Researcher: The target is ATP synthase subunit delta from Bacillota.

Target sequence: MAELVGKRYASSLFEVGIELNKLDDFHSQLEFIEKTFRSEEKLIQILEHPRISKGEKRRMLENIFTQNISKEILNFLFIIIDKRREDSLMDIVREYNTLFKEYKGILEIEAVTAVSMKEDAKEKLKLVLKNRFKKEIQLSNSIDPSIIGGVVLKMDNKVIDSSLKSQLKEMESIIKGVSL

Starting minibinder: DLIPNMVKDKIRNDPGIQKEIDDFFDSLVNDLLPDVSKKDKKKAKKLMKKAFIDYLLRAVDSDDPRKLFLEATEEIIQIIKDFLKEFRKKLANN

The predicted pose of the binder on its target:
């Protein structure tokens, strides 16, 4: 089972990030915190040490991070110390990053075409898709010569087929359904 | 500006696109207008192809290509109805 404490704290911080419109800022600051602790293993040991007082831990965090993180994130770290959840800090950061990636979602789209798309055509399509889906687009191009004209867009479990073949088949279906 | 024109040039000039459109409307005319004269089948096919190609060209720049598709479909339906009506009229008059 995933650790519920880490998820609860991350969700709470994420909600604050939404309310204050600071999701990106919080993401960057948490990355900085993670990098700092990863590069200085001694800091993790100090943070988790049971004989170091809450006050000493808070001063340590303040000294290290005051110039690089906002008061919201610093206060969040203080809450973690006050509730004795120091050993969950890295889990909390990971869970926030998961929520952030889901919320900001990079939509990966495969454009299947009969011939290779030129780079300017790919950039225009990327912009159209970004505006349509309100997400960042990672666009790749695959070649399938059996597609005559048009493009097939594949994303997650959805396929948008605007190829010439698909349009002609749909038109035929409509026309033959009409009482003539 | 440059990208829409490149797509339009492909629609106008790509032999594979031209062949698929031509084959489709050949089949459609033969299916729906089987007893219409060879001359009238050729006229009907030409009009249907024009309607569809005009749709493709307009859809490149359109905010609502689905609307244009449905309009082209209705135009093609009307072309079929007009040729059937003319054919039935000829039968009634001998």
């Amino acid at each position: 089972m995933a650790e519920l404490v880490g998820k609860r704290y991350a969700s709470s911080l994420f909600e604050v990030g939404i309310e204050l419109n600071k999701l990106d800022d919080f993401h960057s600051q948490l990355e900085f915190i993670e990098k700092t602790f990863r590069s200085e293993e001694k800091l993790i040991q100090i943070l988790e040490h049971p004989r170091i007082s809450k006050g000493e831990k808070r001063r340590m965090l303040e000294n290290i991070f005051t110039q690089n993180i906002s008061k919201e994130i610093l206060n969040f770290l203080f809450i973690i110390i006050d509730k004795r959840r120091e050993d969950s800090l890295m889990d909390i950061v990971r869970e926030y990053n998961t929520l952030f990636k889901e919320y900001k979602g990079i939509l990966e789209i495969e454009a299947v075409t009969a011939v290779s798309m030129k780079e300017d055509a790919k950039e225009k399509l990327k912009l159209v898709l970004k505006n349509r889906f309100k997400k960042e687009i990672q666009l790749s191009n695959s070649i399938d010569p059996s597609i005559i004209g048009g493009v097939v867009l594949k994303m997650d479990n959805k396929v948008i087929d605007s190829s010439l073949k698909s349009q002609l088949k749909e038109m035929e279906s409509i026309i033959k359904g009409v009482s003539l | 500006d440059l990208i829409p024109n490149m797509v339009k040039d492909k629609i106008r000039n790509d032999p594979g696109i031209q062949k698929e459109i031509d084959d489709f409307f050949d089949s459609l005319v033969n299916d729906l207008l089987p007893d219409v004269s060879k001359k009238d089948k050729k006229k009907a096919k030409k009009l249907m192809k024009k309607a569809f190609i005009d749709y493709l060209l307009r859809a490149v720049d359109s905010d609502d290509p689905r609307k244009l598709f449905l309009e082209a479909t209705e135009e093609i339906i009307q072309i079929i109805k007009d040729f059937l009506k003319e054919f039935r009229k000829k039968l009634a008059n001998n």

Modeller: All structures and binding changes here are computed predictions, not measurements.

Researcher: Would the binder bind better or worse after L2M/E20F/R88K?

Modeller: Neither, predicted binding is similar, so the start remains our reference, the design to build on. In binder helix 2, Phe20 keeps glutamate's contacts with target Leu164, Lys165 and Leu168 and adds Ile148. Lys88 loses arginine's hydrogen bond to the target's Leu180 backbone, and position 2 stays unengaged.

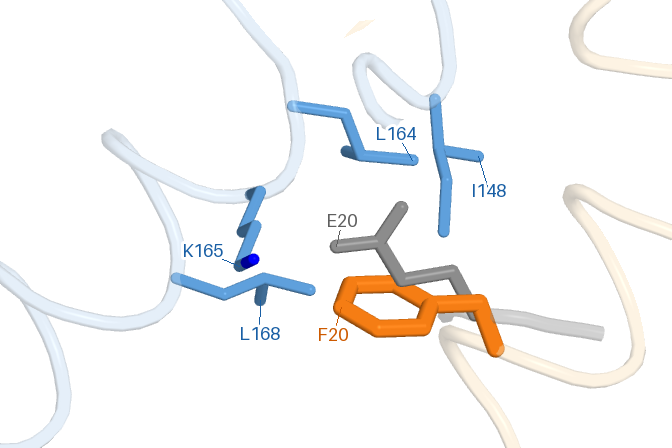
E20F beside target Ile148, Leu164, Lys165 and Leu168, with the old side chain gray, the new orange and the target blue. These views use one predicted model apiece and draw its polar contacts as dashes; the text goes by what most predictions agree on, which may be fewer bonds.

Researcher: Would the F24I/T73F variant hurt the binder's grip?

Modeller: Yes, it is expected to weaken binding. Binder Ile24 retains target Leu168 and Glu172, while Phe73, in helix 4, extends beyond target Met171 and Ile174 to Ile175 and Val178. However, binder Glu20 and Phe52 lose target Leu164, suggesting that the changed side-chain sizes shift the fit.

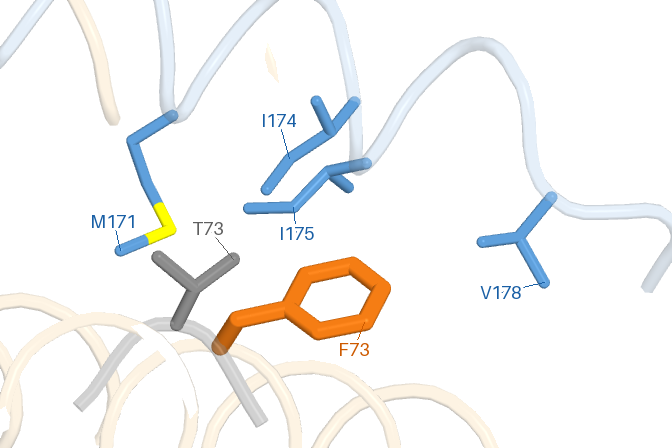
T73F among target Met171, Ile174, Ile175 and Val178.

Researcher: Does F52V/T73Y/L84W hurt binding?

Modeller: Yes, predicted binding falls, and the binder cannot be placed reliably. In the reference, Phe52 in helix 3 rests on target Leu164, Leu168 and Met171, and Leu84 on target Leu180. Valine may leave a hollow, or the new rings may crowd the interface.

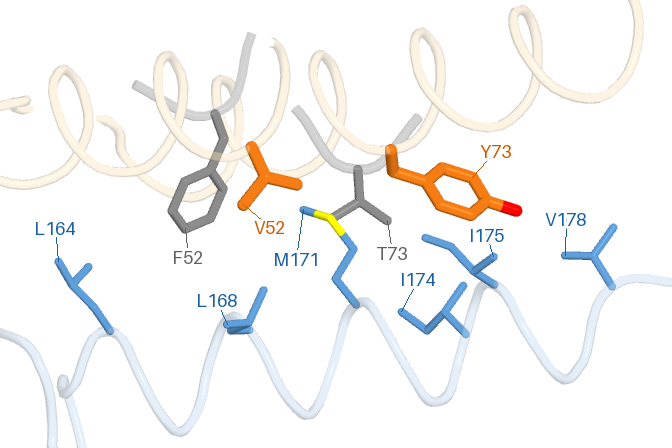
T73Y and F52V near target Leu164, Leu168, Met171 and Ile174.

Researcher: Would binding be better or worse after I3Q/G16Y/D31H?

Modeller: Neither, it is modelled as similar. Binder positions 3 and 16 make no lasting contact before or after. His31 gives up aspartate's salt bridge to target Lys176 but removes a negative charge near target Glu172, perhaps an even trade.

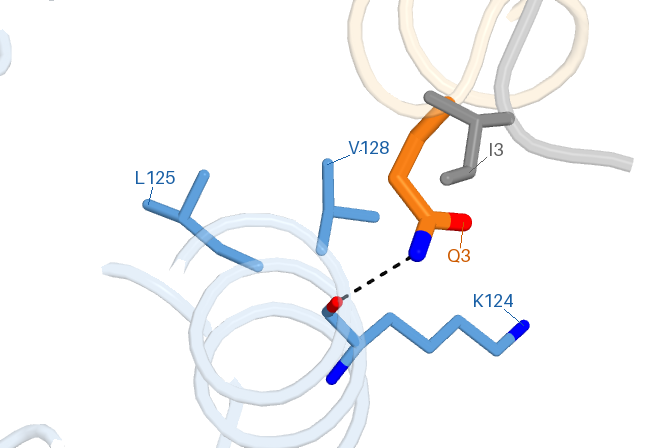
I3Q near target Lys124, Leu125 and Val128, with the old binder overlaid on the new pose.

Researcher: Would L2Q/K81R loosen the grip?

Modeller: No, predicted binding holds steady. Binder Arg81 exchanges lysine's packing against target Leu180 for a hydrogen bond to the neighbouring Ser179 backbone. Position 2 remains free.

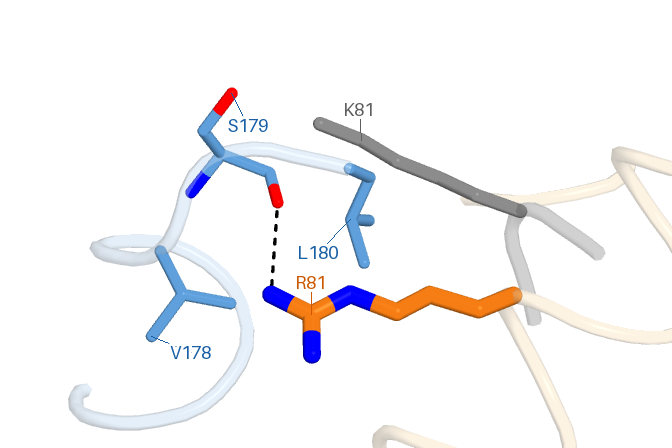
K81R beside target Val178, Ser179 and Leu180.

Researcher: Does E20L/F69Y hurt binding?

Modeller: Yes, severely in the prediction, with no dependable placement. Binder Phe69 normally lies against target Gln167, Glu170 and Met171, where an added hydroxyl could be hard to bury. Position 20 has accepted hydrophobic phenylalanine, making Tyr69 the likelier cause, though it is not isolated.

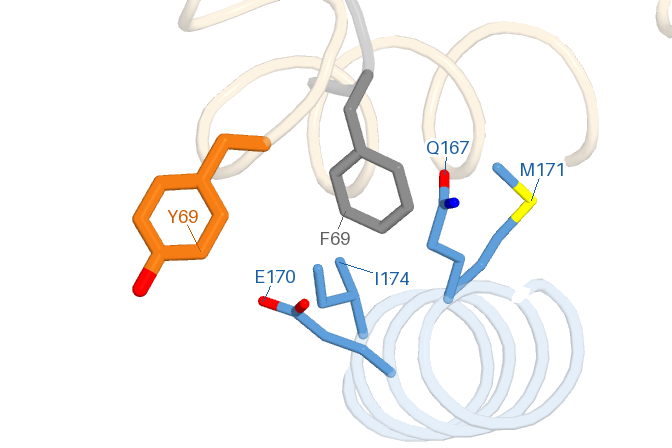
F69Y overlaid on the earlier pose, beside target Gln167, Glu170 and Met171.

Researcher: Would the binder fare better or worse with R66V/F69I?

Modeller: Far worse, by prediction, and its placement is again uncertain. Valine cannot form binder Arg66's salt bridge to target Glu170, and isoleucine lacks Phe69's broad ring. Either loss could matter.

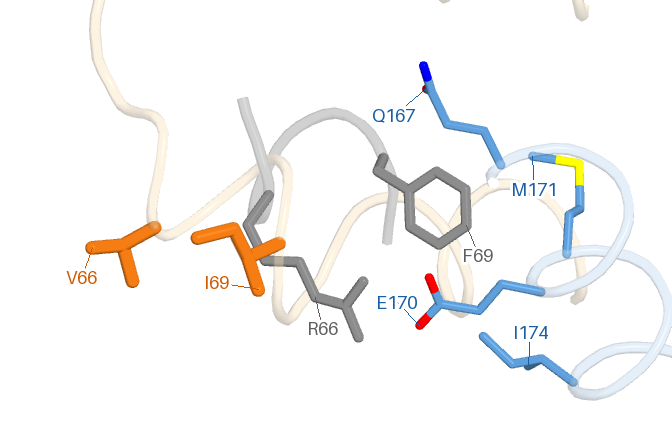
F69I and R66V overlaid on the earlier pose, near target Gln167, Glu170 and Met171.

Researcher: Would the F24S/R66Y variant weaken the grip?

Modeller: No, it is expected to hold. Binder Tyr66 replaces the salt bridge with a hydrogen bond to target Glu170 and reaches Leu125, Val128 and Val151. The small Ser24 keeps target Leu168 but loses Glu172, so gains and losses may cancel.

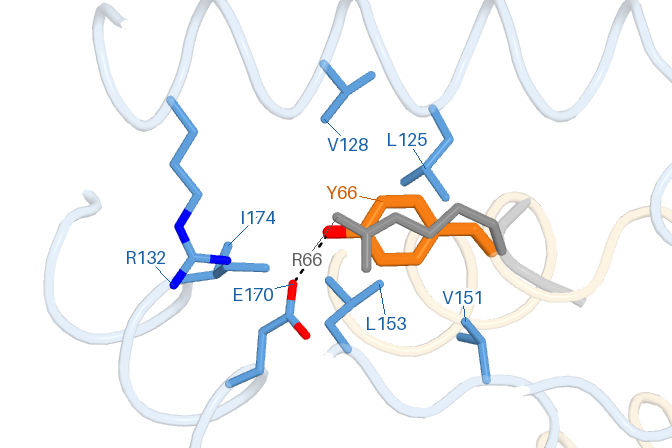
R66Y near target Leu125, Val128, Val151 and Glu170, with the old binder overlaid on the new pose.

Researcher: Does V7S/I53T/K81R hurt binding?

Modeller: No, it improves predicted binding and becomes the reference. Arg81 again bonds to the target's Ser179 backbone, while positions 7 and 53 stay off the interface. The binder's N-terminal loop now engages: Asp1 forms a salt bridge with target Arg132, Leu2 meets target Gln167, and Ile3 meets target Leu153. That plausibly explains the gain, though the contacts do not show which substitution brings it about.

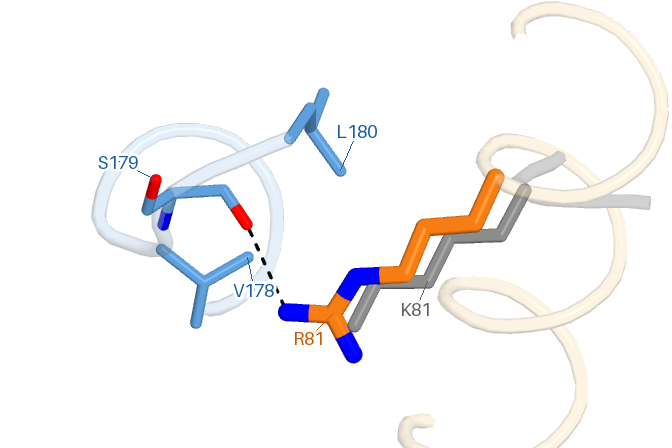
K81R with target Val178, Ser179 and Leu180.

Researcher: Would binding be better or worse after P4F/E20M?

Modeller: Better, as modelled, and both substitutions carry forward. Binder Met20 keeps target Leu164, Lys165 and Leu168 and adds Ile148, a largely nonpolar patch that should suit a flexible, uncharged chain. Phe4, replacing an unengaged loop proline, only grazes target Gln167. Their contributions cannot be separated.

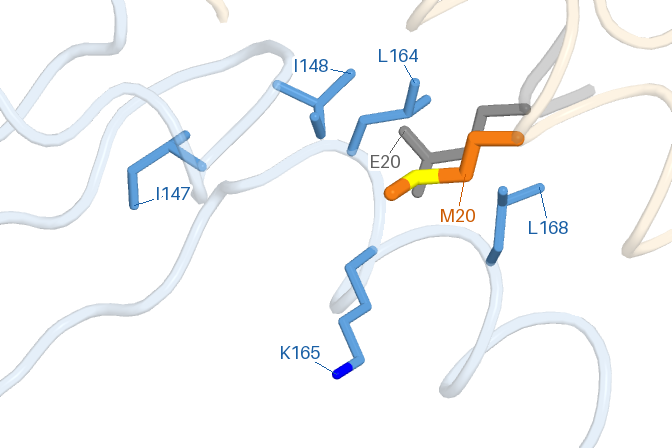
E20M among target Ile148, Leu164, Lys165 and Leu168.

Researcher: Would L2V/R88E hurt the binder's hold?

Modeller: Yes, predicted binding drops sharply. The shorter Val2 merely brushes target Ser162 and Gln167, and binder Ile3 loses target Leu153. Glu88 drops the bond to target Leu180, but Lys88 does so without apparent cost, which points to the loosened loop or the new negative charge.

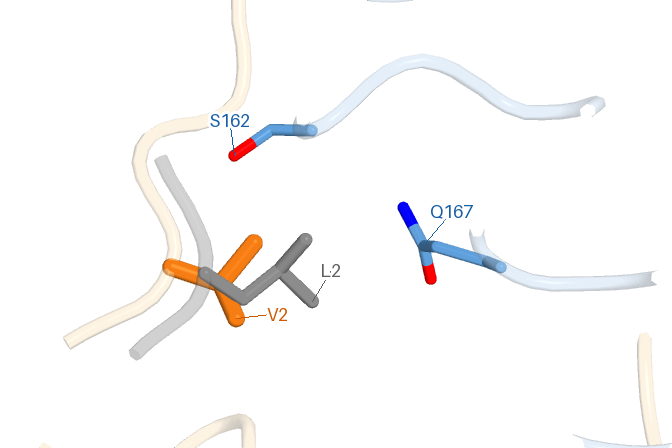
L2V beside target Ser162 and Gln167.

Researcher: Does L84Q/R88L hurt binding?

Modeller: No, computed binding is essentially unchanged. Binder position 84 only skims target Leu180 with either side chain, and Leu88 forfeits the hydrogen bond there. This end of helix 4 seems to contribute little.

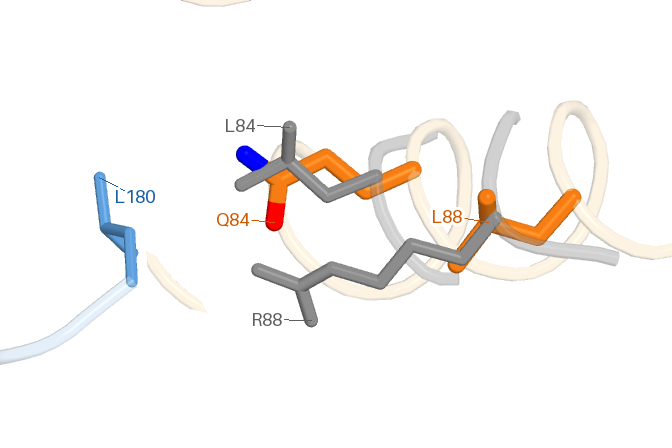
L84Q and R88L near target Leu180.

Researcher: Would the binder do better or worse with N5Q/Q18K/M20E?

Modeller: Neither, the prediction is similar. In the binder's loop, Gln5 keeps asparagine's contact with target Val151 and adds Met117. Glu20 loses target Ile148 and Leu168, and position 18 stays out of contact. A gain at 5 could mask a loss at 20.

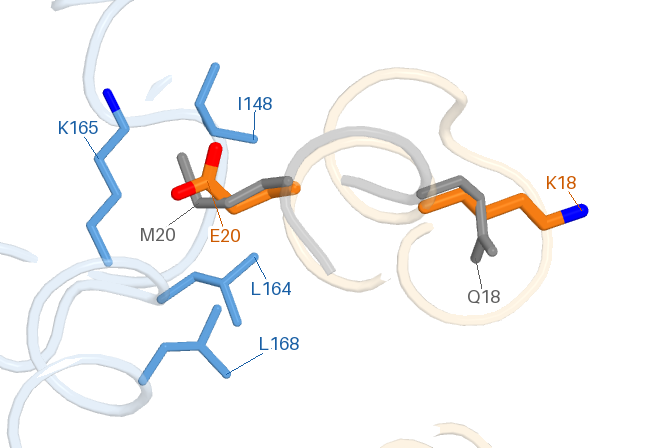
M20E and Q18K with target Ile148, Leu164, Lys165 and Leu168.

Researcher: Would the I3V/R88K variant weaken the grip?

Modeller: No, it is predicted to stay level. Binder Val3 loses isoleucine's packing against target Arg132 but keeps Leu129, Leu153 and a backbone hydrogen bond to Ser162. Binder Leu2 gains a backbone bond to that arginine, while Lys88 lets go of target Leu180.

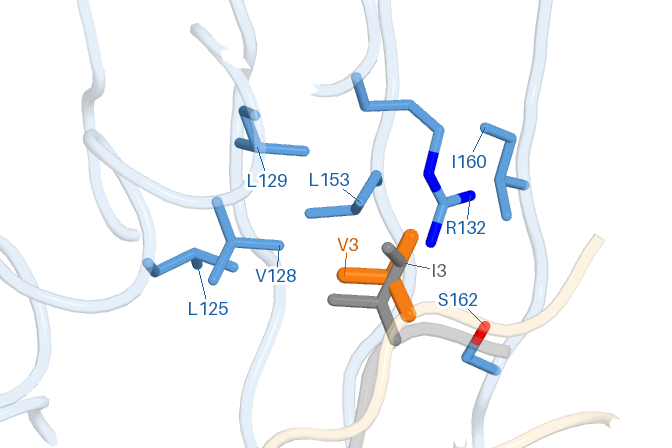
I3V near target Leu129, Arg132, Leu153 and Ser162.

Researcher: Does N5Q/K10E hurt binding?

Modeller: No, it helps predicted binding, giving a new reference. The longer Gln5 again spans target Met117 and Val151, now with binder Met20 retained. Glu10, replacing an unengaged lysine in helix 1, just reaches target Val115. Glutamine's extra packing is a plausible cause, but the charge reversal may contribute.

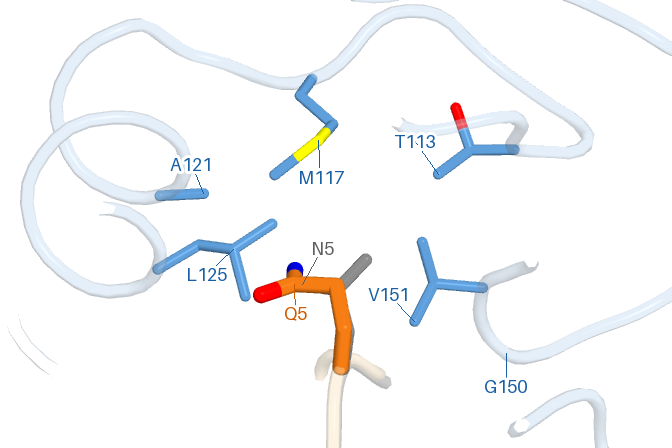
N5Q beside target Met117 and Val151.

Researcher: Would binding be better or worse after F24I/I76E?

Modeller: Far worse in the prediction, with no trustworthy arrangement of the complex. Binder Ile76 normally sits against target Met171 and Ile175, where burying a charge is probably costly. F24I, facing target Leu168 and Glu172, also appears in an earlier losing variant and may share responsibility.

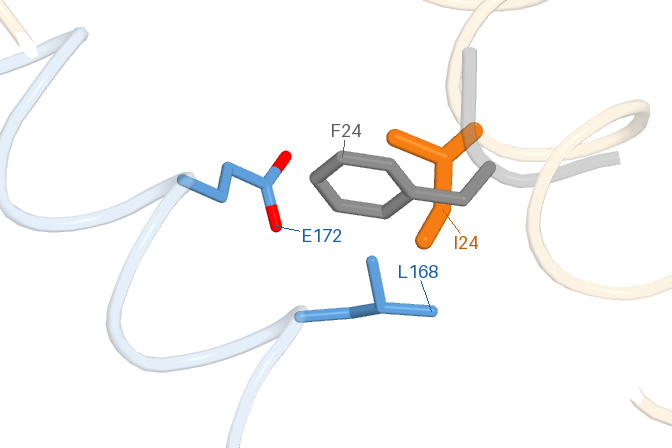
F24I overlaid on the earlier pose, beside target Leu168 and Glu172.

Researcher: Would R66M/T73I loosen the grip?

Modeller: No, modelled binding holds. Binder Ile73, branched like threonine, keeps target Met171 and Ile174. Met66 loses the salt bridge to target Glu170, suggesting that the bridge is dispensable and that R66V/F69I suffers mainly from losing Phe69.

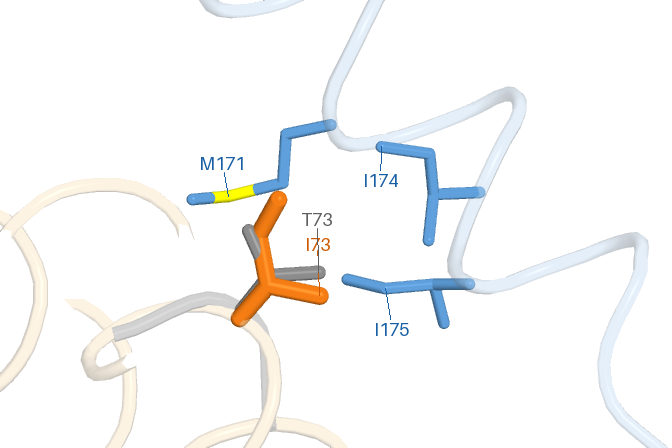
T73I among target Met171, Ile174 and Ile175.

Researcher: Does G16A/T53I hurt binding?

Modeller: No, predicted binding is about the same. Binder Ala16 settles its methyl against target Ile148, which glycine scarcely reaches, while Arg88 loses its bond to target Leu180. Position 53 remains out of contact, so threonine there seems unnecessary.

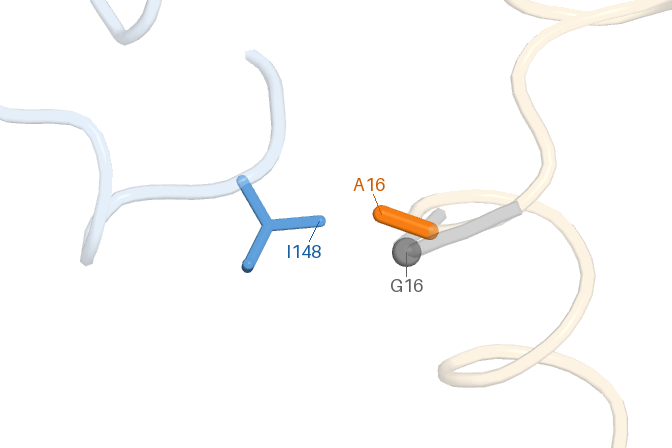
G16A beside target Ile148.

Researcher: Which design is best overall?

Modeller: The one combining V7S/I53T/K81R, P4F/E20M and N5Q/K10E, which is predicted to bind far better than the start, with a confidently modelled interface.

Its sequence: DLIFQMSKDEIRNDPGIQKMIDDFFDSLVNDLLPDVSKKDKKKAKKLMKKAFTDYLLRAVDSDDPRKLFLEATEEIIQIIRDFLKEFRKKLANN

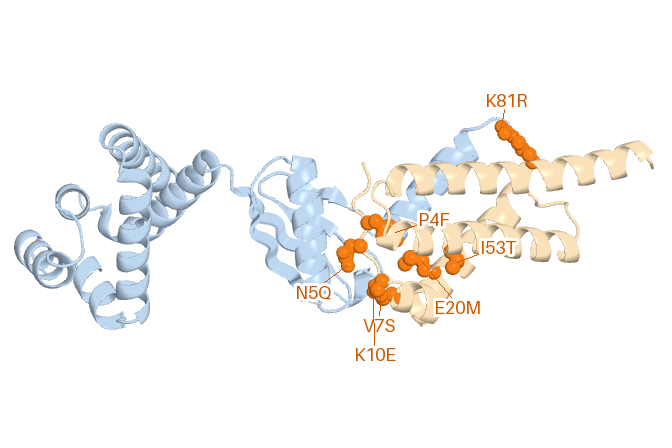
The final complex, with the target pale blue, the binder pale orange and side chains that differ from the start as orange spheres.

Researcher: What does this target want from a binder?

Modeller: The predictions favor nonpolar cover along the target helix bearing Leu164, Leu168, Met171 and Ile175, supplied by binder Met20, Phe24, Phe52, Phe69, Ile76 and Ile77, with compact threonine or isoleucine at 73. They also favor an engaged N-terminal loop: leucine at 2 against target Gln167, isoleucine or valine at 3 against target Leu129 and Leu153, and glutamine at 5 against target Met117 and Val151.

The polar links from binder positions 31, 66 and 88 appear replaceable. The predictions argue against replacing Phe69, shrinking Phe52, and placing isoleucine at 24, rings at 73 or glutamate at 76, as well as against L2V/R88E. Each caution comes from combined substitutions, so blame on any single one remains an inference.